The target is an ABM domain-containing protein from Bacillales.

Target sequence: MANTEQIIIVARFTLKPNMKEKFMQLLVPLFDRMSQEATFVNAIVHEDIDNPDDVVFYEIWNCSKETWLAEEATKPYRETPNQQAASIMIGRTMNWLVSTGEWGSNLTAGKRH

Starting nanobody, numbered sequentially along the chain: EVQLVESGGGLVKPGGSLRLSCAASGFTSSIDFMAWFRQAPGKEREFVSAIGKSGVTSYVDSVKGRFTISRDNAKNSLYLQMNSLRAEDTAVYYCAALTLRLAPFIWPDYWGQGTLVTVSS

Predicted starting complex, target first:
Amino acid sequence: MANTEQIIIVARFTLKPNMKEKFMQLLVPLFDRMSQEATFVNAIVHEDIDNPDDVVFYEIWNCSKETWLAEEATKPYRETPNQQAASIMIGRTMNWLVSTGEWGSNLTAGKRH
Amino acid sequence: EVQLVESGGGLVKPGGSLRLSCAASGFTSSIDFMAWFRQAPGKEREFVSAIGKSGVTSYVDSVKGRFTISRDNAKNSLYLQMNSLRAEDTAVYYCAALTLRLAPFIWPDYWGQGTLVTVSS
Repeated sequence: MANTEQIIIVARFTLKPNMKEKFMQLLVPLFDRMSQEATFVNAIVHEDIDNPDDVVFYEIWNCSKETWLAEEATKPYRETPNQQAASIMIGRTMNWLVSTGEWGSNLTAGKRH
Repeated sequence: EVQLVESGGGLVKPGGSLRLSCAASGFTSSIDFMAWFRQAPGKEREFVSAIGKSGVTSYVDSVKGRFTISRDNAKNSLYLQMNSLRAEDTAVYYCAALTLRLAPFIWPDYWGQGTLVTVSS
């Protein structure tokens, strides 16, 4: 804990029309594999209400950005999903964040603090 | 045009040393990390070592203590010092770079054409 940073990754993918189901099919095996990594905390996949061809990821990892890039970005399970997704995407944006505060009630009462 | 060009491969006896270099050109922004991969005949390409722009490194277990990765951020150059070479290190070695621009789920988005390293008596 004391030597572990935590980062948040927010990624927005803009897909070609009607490719959302195919994109989700690519994600499942990737997320199943990456969720087994020791530094993985969670990943939430979102549809954008106002932009039906966008998909947004919110991921939390217990490592630094540079460690993530040096260790996770080269994992072999990432190669095939990246090749397959390239043909169905128009664009992607990505933000690497560090949390500085957290507010709100827990929908599941007491899971965080 | 973006290019990665490897050099320094060759034939060396077991226990010998080689230093690989990779020159990166055509990049308009900093490279988030650079890496070496290798592919032995009949095998899948495998990760060897990576280095971030602040110097954080990672190595596959089989090369730890024998290989040292380094980079010169000003020149966009990547190096791999390979010591105590073994027959199983024989492979084509590839330079790879990640700029977070092209790969949808994060994977190195630029690759060199490779340099052959042969370790043989």

All structures and outcomes here were computed, so each verdict is a prediction rather than an assay result.

Carrying Phe33→Val in CDR1, the first design was predicted to bind more strongly than the starting nanobody. The phenylalanine had rested against the target's Leu69, Ala73 and Thr74, whereas valine reached only Leu69. The contacts alone did not explain the gain, though the ring may have been too bulky for this spot. This design became the parent, the one that further edits were made on and compared with.

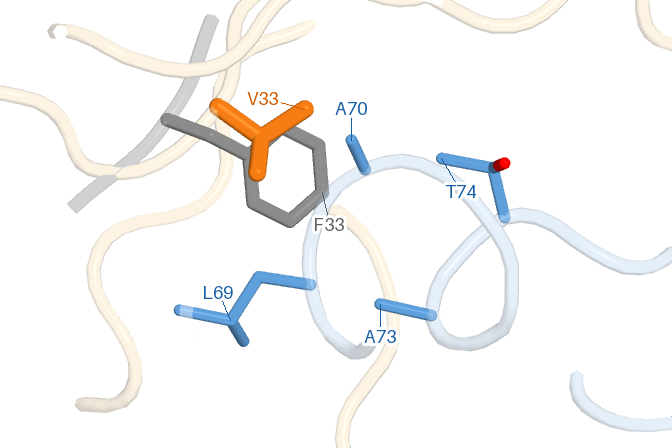
Phe33→Val beside target Leu69, Ala70, Ala73 and Thr74, with the old side chain in gray, the new one in orange and target residues in blue. In every panel, a dashed line is a polar contact in that particular model; some don't hold up in repeat predictions, and the text doesn't count them.

When it came to Phe105→Trp in CDR3, predicted binding got far worse. Phe105 had sat among the target's Phe13, Phe23, Leu30, Phe57, Pro81, Asn82 and Ala85, with its backbone hydrogen-bonded to Arg78 and Asn82. With tryptophan, the binder could not be placed reliably. This largely hydrophobic pocket probably had no room for the bigger double ring, and Phe105 stayed.

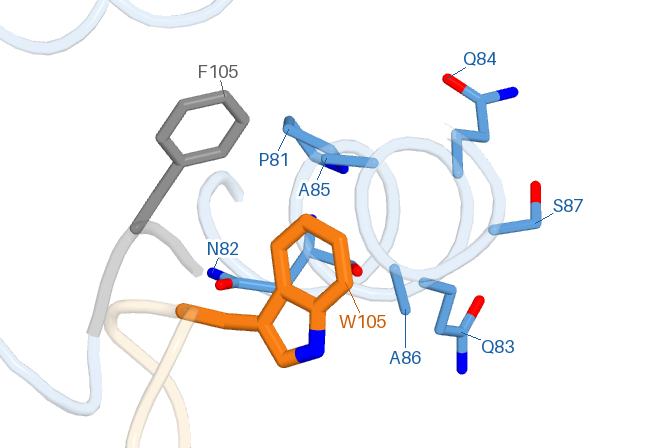
Phe105→Trp laid onto the parent's pose, with target residues Pro81 through Ser87.

Arg101→Tyr in CDR3 left the nanobody an about equally good binder in the prediction. Arginine had only grazed the target's Arg92, and tyrosine did the same. Removing a positive charge near another arginine might sound helpful, but this side chain seemed too loosely engaged to matter. The edit was not kept.

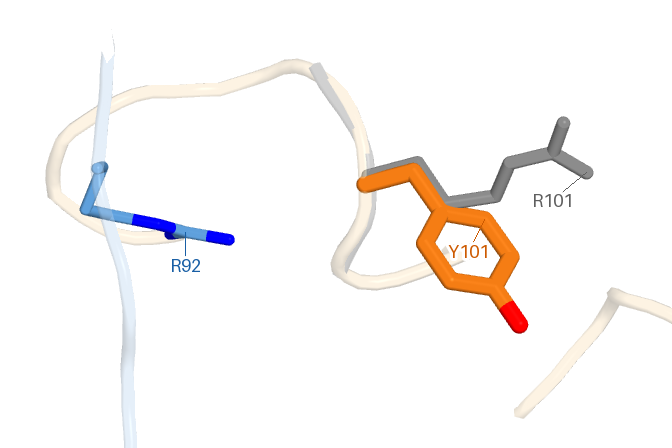
Arg101→Tyr next to target Arg92.

Trp107→Leu in CDR3 amounted to a large downgrade in modelled binding. The tryptophan had spread across the target's Thr74, Lys75, Pro76, Arg78, Glu79 and Asn82, where a loop runs into a helix. The leucine design gave no dependable complex and was dropped. A broad, flat ring can lie along the carbon portions of polar side chains, and a smaller, branched group presumably could not cover the same surface.

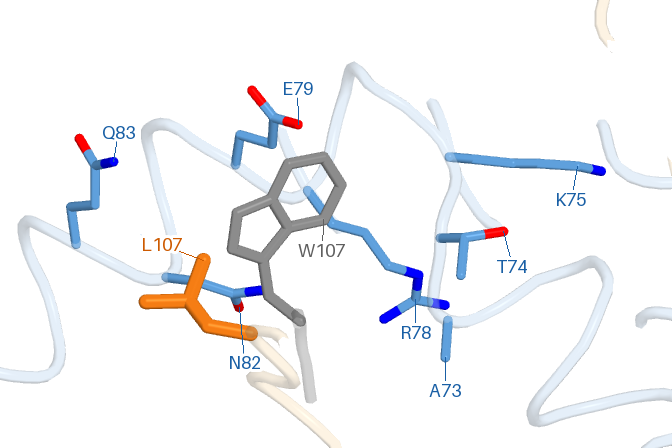
Trp107→Leu with target residues including Thr74, Lys75, Arg78, Glu79 and Asn82.

With Ser58→Phe in CDR2, the nanobody was expected to bind much like the parent. Serine had hydrogen-bonded to the backbone of the target's Ala70 and leaned on Glu71. Phenylalanine kept the Glu71 contact but had no hydroxyl for the bond. Either that bond was worth little or the ring made up for it, and Ser58 remained.

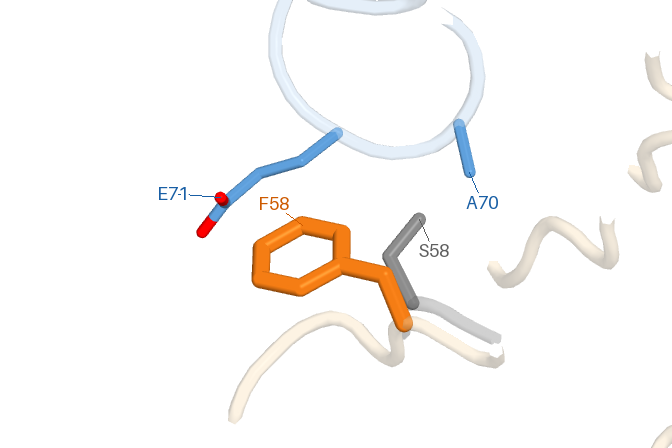
Ser58→Phe beside target Ala70 and Glu71.

As for Ser54→Arg in CDR2, computed binding got better. Serine had hydrogen-bonded to the target's Glu66 through both its side chain and its backbone. Arginine instead lay against that glutamate and formed a salt bridge with it. Pairing a long, positive side chain with an acidic residue on the helix plausibly accounted for the gain, and this design became the parent.

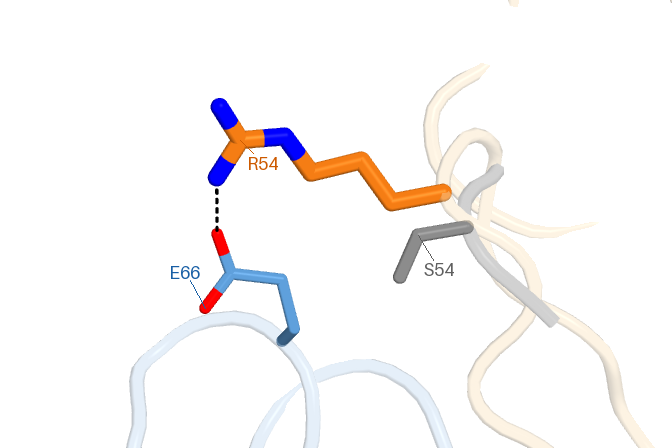
Ser54→Arg next to target Glu66.

Val33→Tyr + Pro104→Lys, in CDR1 and CDR3, left the nanobody a far weaker predicted binder. Val33 had touched the target's Leu69, while Pro104 had nestled against Asn82, Ala85, Ala86 and Met89 and made a backbone hydrogen bond to Arg92. No trustworthy binding arrangement emerged for the pair. Tyrosine returned bulk to position 33, and lysine put a flexible, charged chain in place of a rigid ring. Either could have been responsible, and neither was kept.

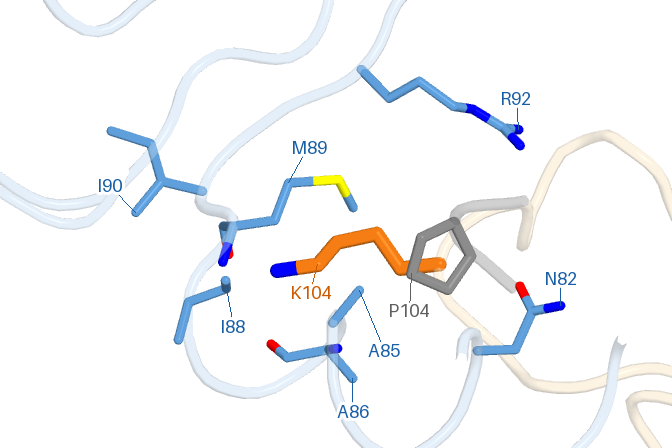
Pro104→Lys laid onto the parent's pose, near target Asn82, Ala85, Ala86, Met89 and Arg92.

Thr57→Phe in CDR2 was best read as a neutral edit for predicted binding. Threonine had made no consistent contact with the target, and the new ring only brushed its Glu71. Elsewhere, the binder's Ala50 lost contact with target Ala70. Position 57 seemed too peripheral for added hydrophobic surface to pay off, so the parent stood.

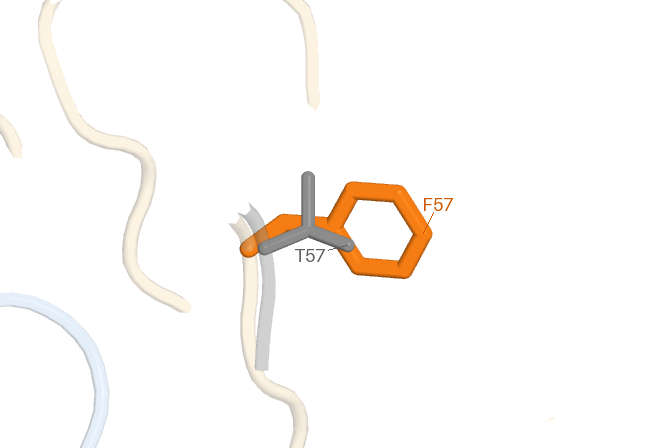
Thr57→Phe on the binder, with no target residue close enough to be drawn.

Carrying Thr57→Trp + Trp107→Thr, the nanobody was predicted to bind far more weakly than the parent, and its position on the target became uncertain. Thr57 had no regular contacts to lose, whereas Trp107 had covered the target patch around Thr74, Arg78 and Glu79. The earlier single edits made position 107 the likelier cause, although this design did not separate the two. Both edits were discarded.

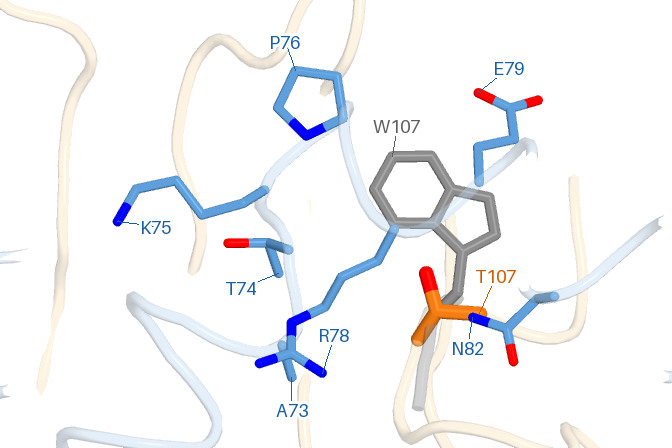
Trp107→Thr with target Ala73 through Pro76, Arg78, Glu79 and Asn82.

When it came to Ile106→Ser + Pro108→Leu in CDR3, modelled binding stayed about where it was. Isoleucine had contacted the target's Trp68, Ala73, Met94 and Trp96, while serine retained only Trp68 and the backbone hydrogen bond to Asn82. Leucine settled against target Thr74, which proline had merely skimmed along with Ala73.

Elsewhere, binder Ser58 and Leu100 picked up target Ala70 and Trp96 respectively, and binder Asp109 gained a hydrogen bond to target Asn82 as Pro104 lost its packing there. Gains and losses may have cancelled, so this did not show that Ile106 was dispensable. The pair was not carried forward.

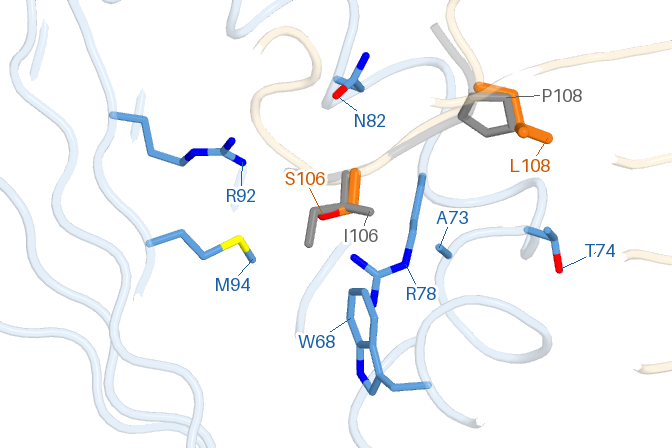
Ile106→Ser + Pro108→Leu near target Trp68, Ala73, Thr74, Asn82 and Met94.

Phe105→Tyr made the nanobody a weaker binder by prediction. Tyrosine touched the target's Phe13 and Leu27, but gave up Phe23, Leu30, Phe57 and the packing along Pro81, Asn82 and Ala85. Its backbone bonded to target Asn82 and Arg92 instead of Arg78 and Asn82. Binder Leu100 also gained target Trp96, while binder Ala50 lost target Ala70. As with tryptophan, the pocket appeared to disfavor a larger, more polar ring, and the parent kept Phe105.

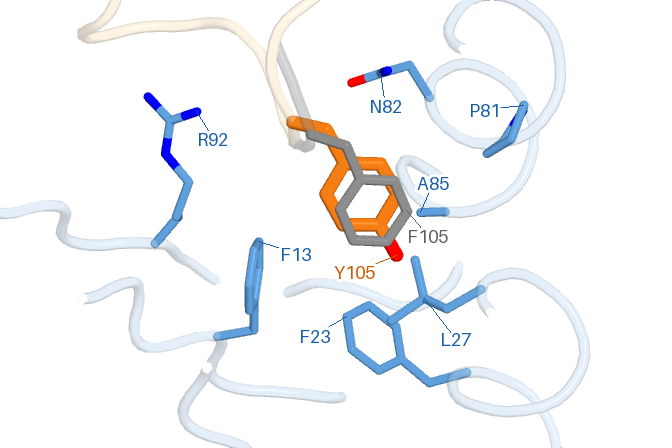
Phe105→Tyr among target Phe13, Phe23, Leu27, Pro81, Asn82, Ala85 and Arg92.

Trp107→Lys counted as a severe downgrade to expected binding. Tryptophan's broad contact with the target gave way to a complex too uncertain to interpret. Lysine could in principle have paired with the target's Glu79, but that patch also held the positive Lys75 and Arg78, and a thin chain was probably a poor substitute for a flat ring. The edit was dropped.

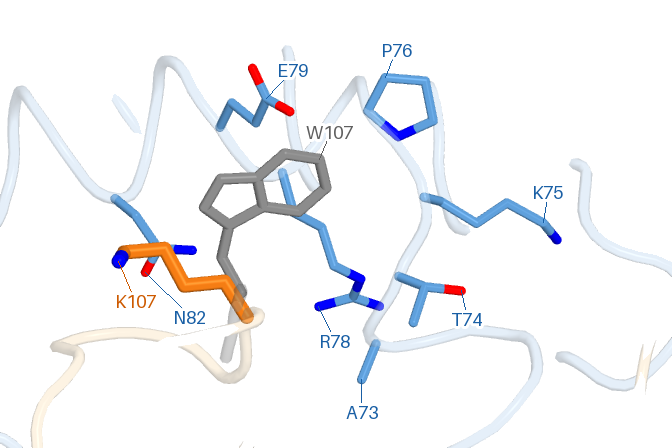
Trp107→Lys with target residues including Thr74, Lys75, Arg78 and Glu79.

With Gly52→Val + Trp107→Tyr, the nanobody was predicted to be a stronger binder than the parent. Gly52 in CDR2 had made no lasting contact, whereas valine reached Glu66, Leu69 and Ala70 on the target helix. Tyrosine held on to target Thr74, Arg78, Glu79 and Asn82, though not Lys75 or Pro76. Binder Ser58 shifted its packing from target Glu71 to Ala70, Leu100 met target Trp96, and Ile106 added a backbone hydrogen bond to target Arg78.

Valine may have filled a gap while tyrosine preserved an aromatic face, but neither was tried alone, so the credit belonged to the pair. Both went into the new parent.

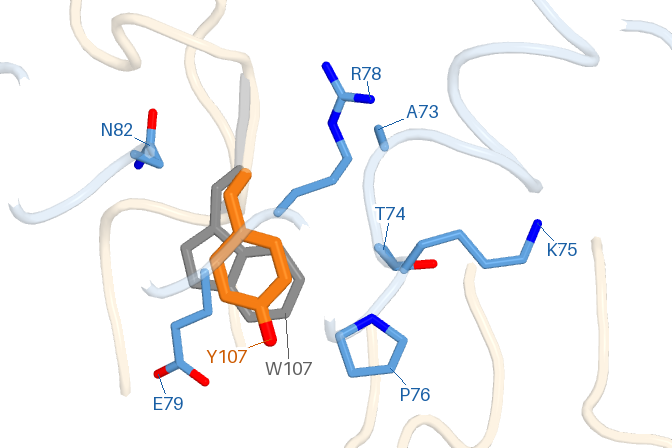
Trp107→Tyr beside target Ala73 through Pro76, Arg78, Glu79 and Asn82.

Turning to Ala103→Ser in CDR3, computed binding improved. Alanine had offered only a backbone hydrogen bond to the target's Arg92. Serine kept it and added a side-chain hydrogen bond to target Asn82. The small hydroxyl likely helped by reaching a polar partner without needing much extra room, and this design took over as the parent.

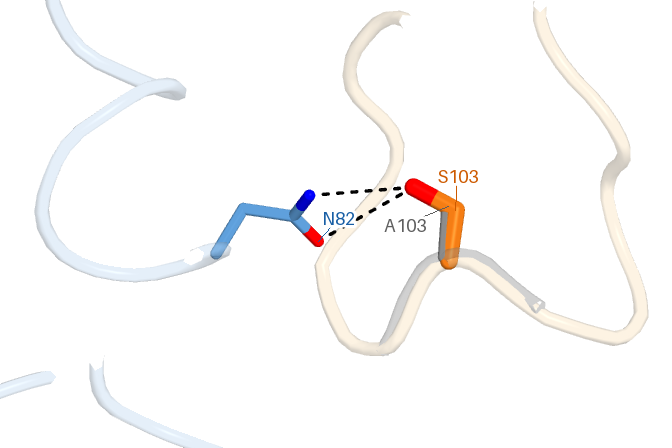
Ala103→Ser next to target Asn82.

Leu100→Phe in CDR3 left the nanobody a weaker binder as modelled. Both side chains lay against the target's Leu69 and Trp96, and the backbone bond to Arg92 survived. Further along the loop, Pro104 gained target Ala86, but Ile106 lost its backbone bond to target Arg78. The larger ring may have nudged CDR3 out of its preferred fit, though the local contacts did not show why. Leu100 was retained.

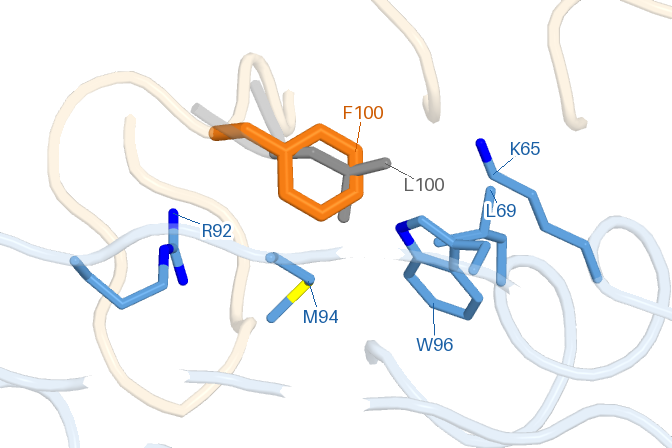
Leu100→Phe among target Lys65, Leu69, Arg92, Met94 and Trp96.

Tyr107→Asp came out as a major downgrade to predicted binding. In the parent, tyrosine had covered the target's Thr74, Lys75, Arg78, Glu79 and Asn82, and with aspartate no convincing complex formed. The edit removed the ring and may also have put a negative charge near Glu79. It was not kept.

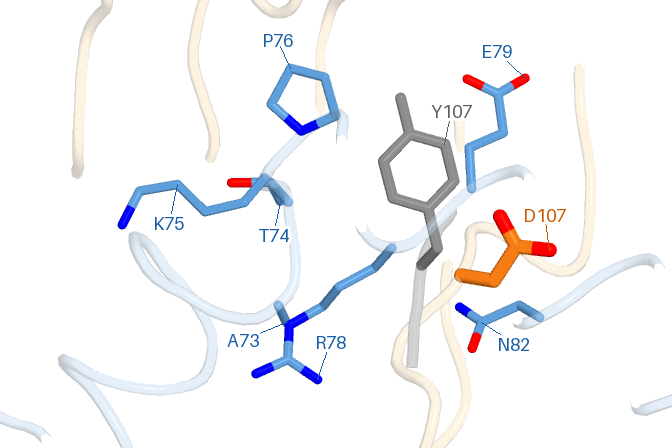
Tyr107→Asp near target Thr74, Lys75, Arg78, Glu79 and Asn82.

Carrying Ile106→Thr + Tyr107→Ser, the nanobody was expected to bind more weakly than the parent. Threonine kept the backbone bonds to target Arg78 and Asn82 and still touched Trp68, but lost Ala73, Met94 and Trp96. Serine reached only target Arg78 and Asn82. New packing of binder Arg54 against target Glu66, and of Pro104 against target Ala86, apparently did not make up for the smaller side chains. The loss could not be assigned to either edit alone, and the parent stood.

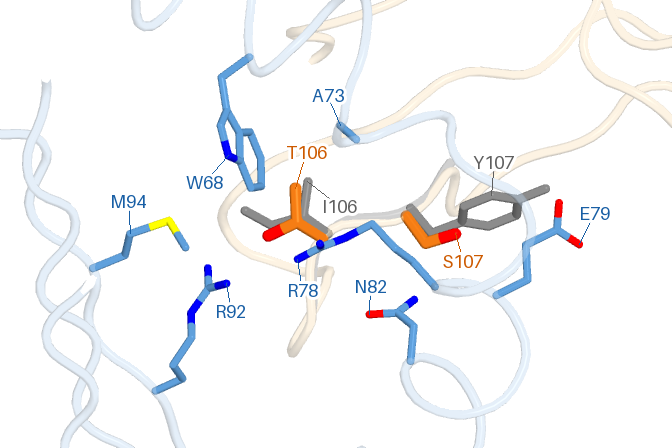
Ile106→Thr + Tyr107→Ser with target Trp68, Ala73, Arg78, Glu79, Asn82 and Met94.

The best design overall carried Phe33→Val + Gly52→Val + Ser54→Arg + Ala103→Ser + Trp107→Tyr. It had a confidently modelled interface and was predicted to bind far better than the start.

Its sequence: EVQLVESGGGLVKPGGSLRLSCAASGFTSSIDVMAWFRQAPGKEREFVSAIVKRGVTSYVDSVKGRFTISRDNAKNSLYLQMNSLRAEDTAVYYCAALTLRLSPFIYPDYWGQGTLVTVSS

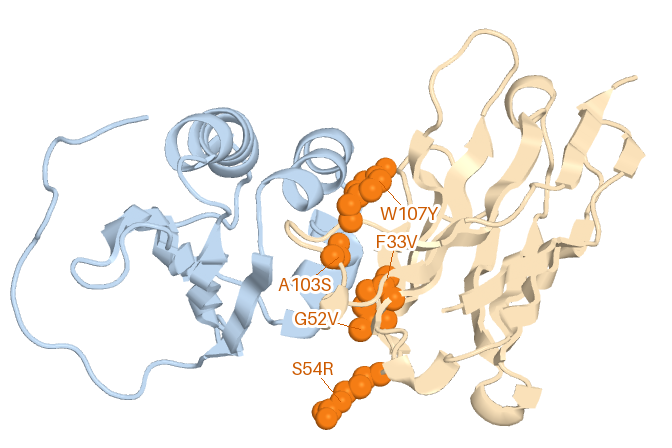
The whole final complex, with the target in pale blue, the binder in pale orange and side chains that differ from the start as orange spheres.

Against this target, the predictions favored a binder anchored by CDR3, with backbone hydrogen bonds to the target's Arg78, Asn82 and Arg92. They preferred phenylalanine at binder position 105 for the hydrophobic pocket, tyrosine or tryptophan at 107, leucine over phenylalanine at 100, and a hydrogen-bonding serine at 103. Pro104 and Ile106 supplied further nonpolar packing, although neither was edited alone.

Along the target's Glu66 to Ala70 stretch, they favored compact valines at binder positions 33 and 52, the latter tested only with Tyr107. Arginine was preferred at 54, though its salt bridge was not a steady feature of the final complex. In the unedited framework, Phe37 and Phe47 met target Thr74, and Arg45 paired with target Glu79.

Aromatic edits at binder positions 57, 58 and 101 brought no predicted benefit. The changes the predictions argued against most were enlarging Phe105, combining Tyr33 with Lys104, and giving up the aromatic ring at 107.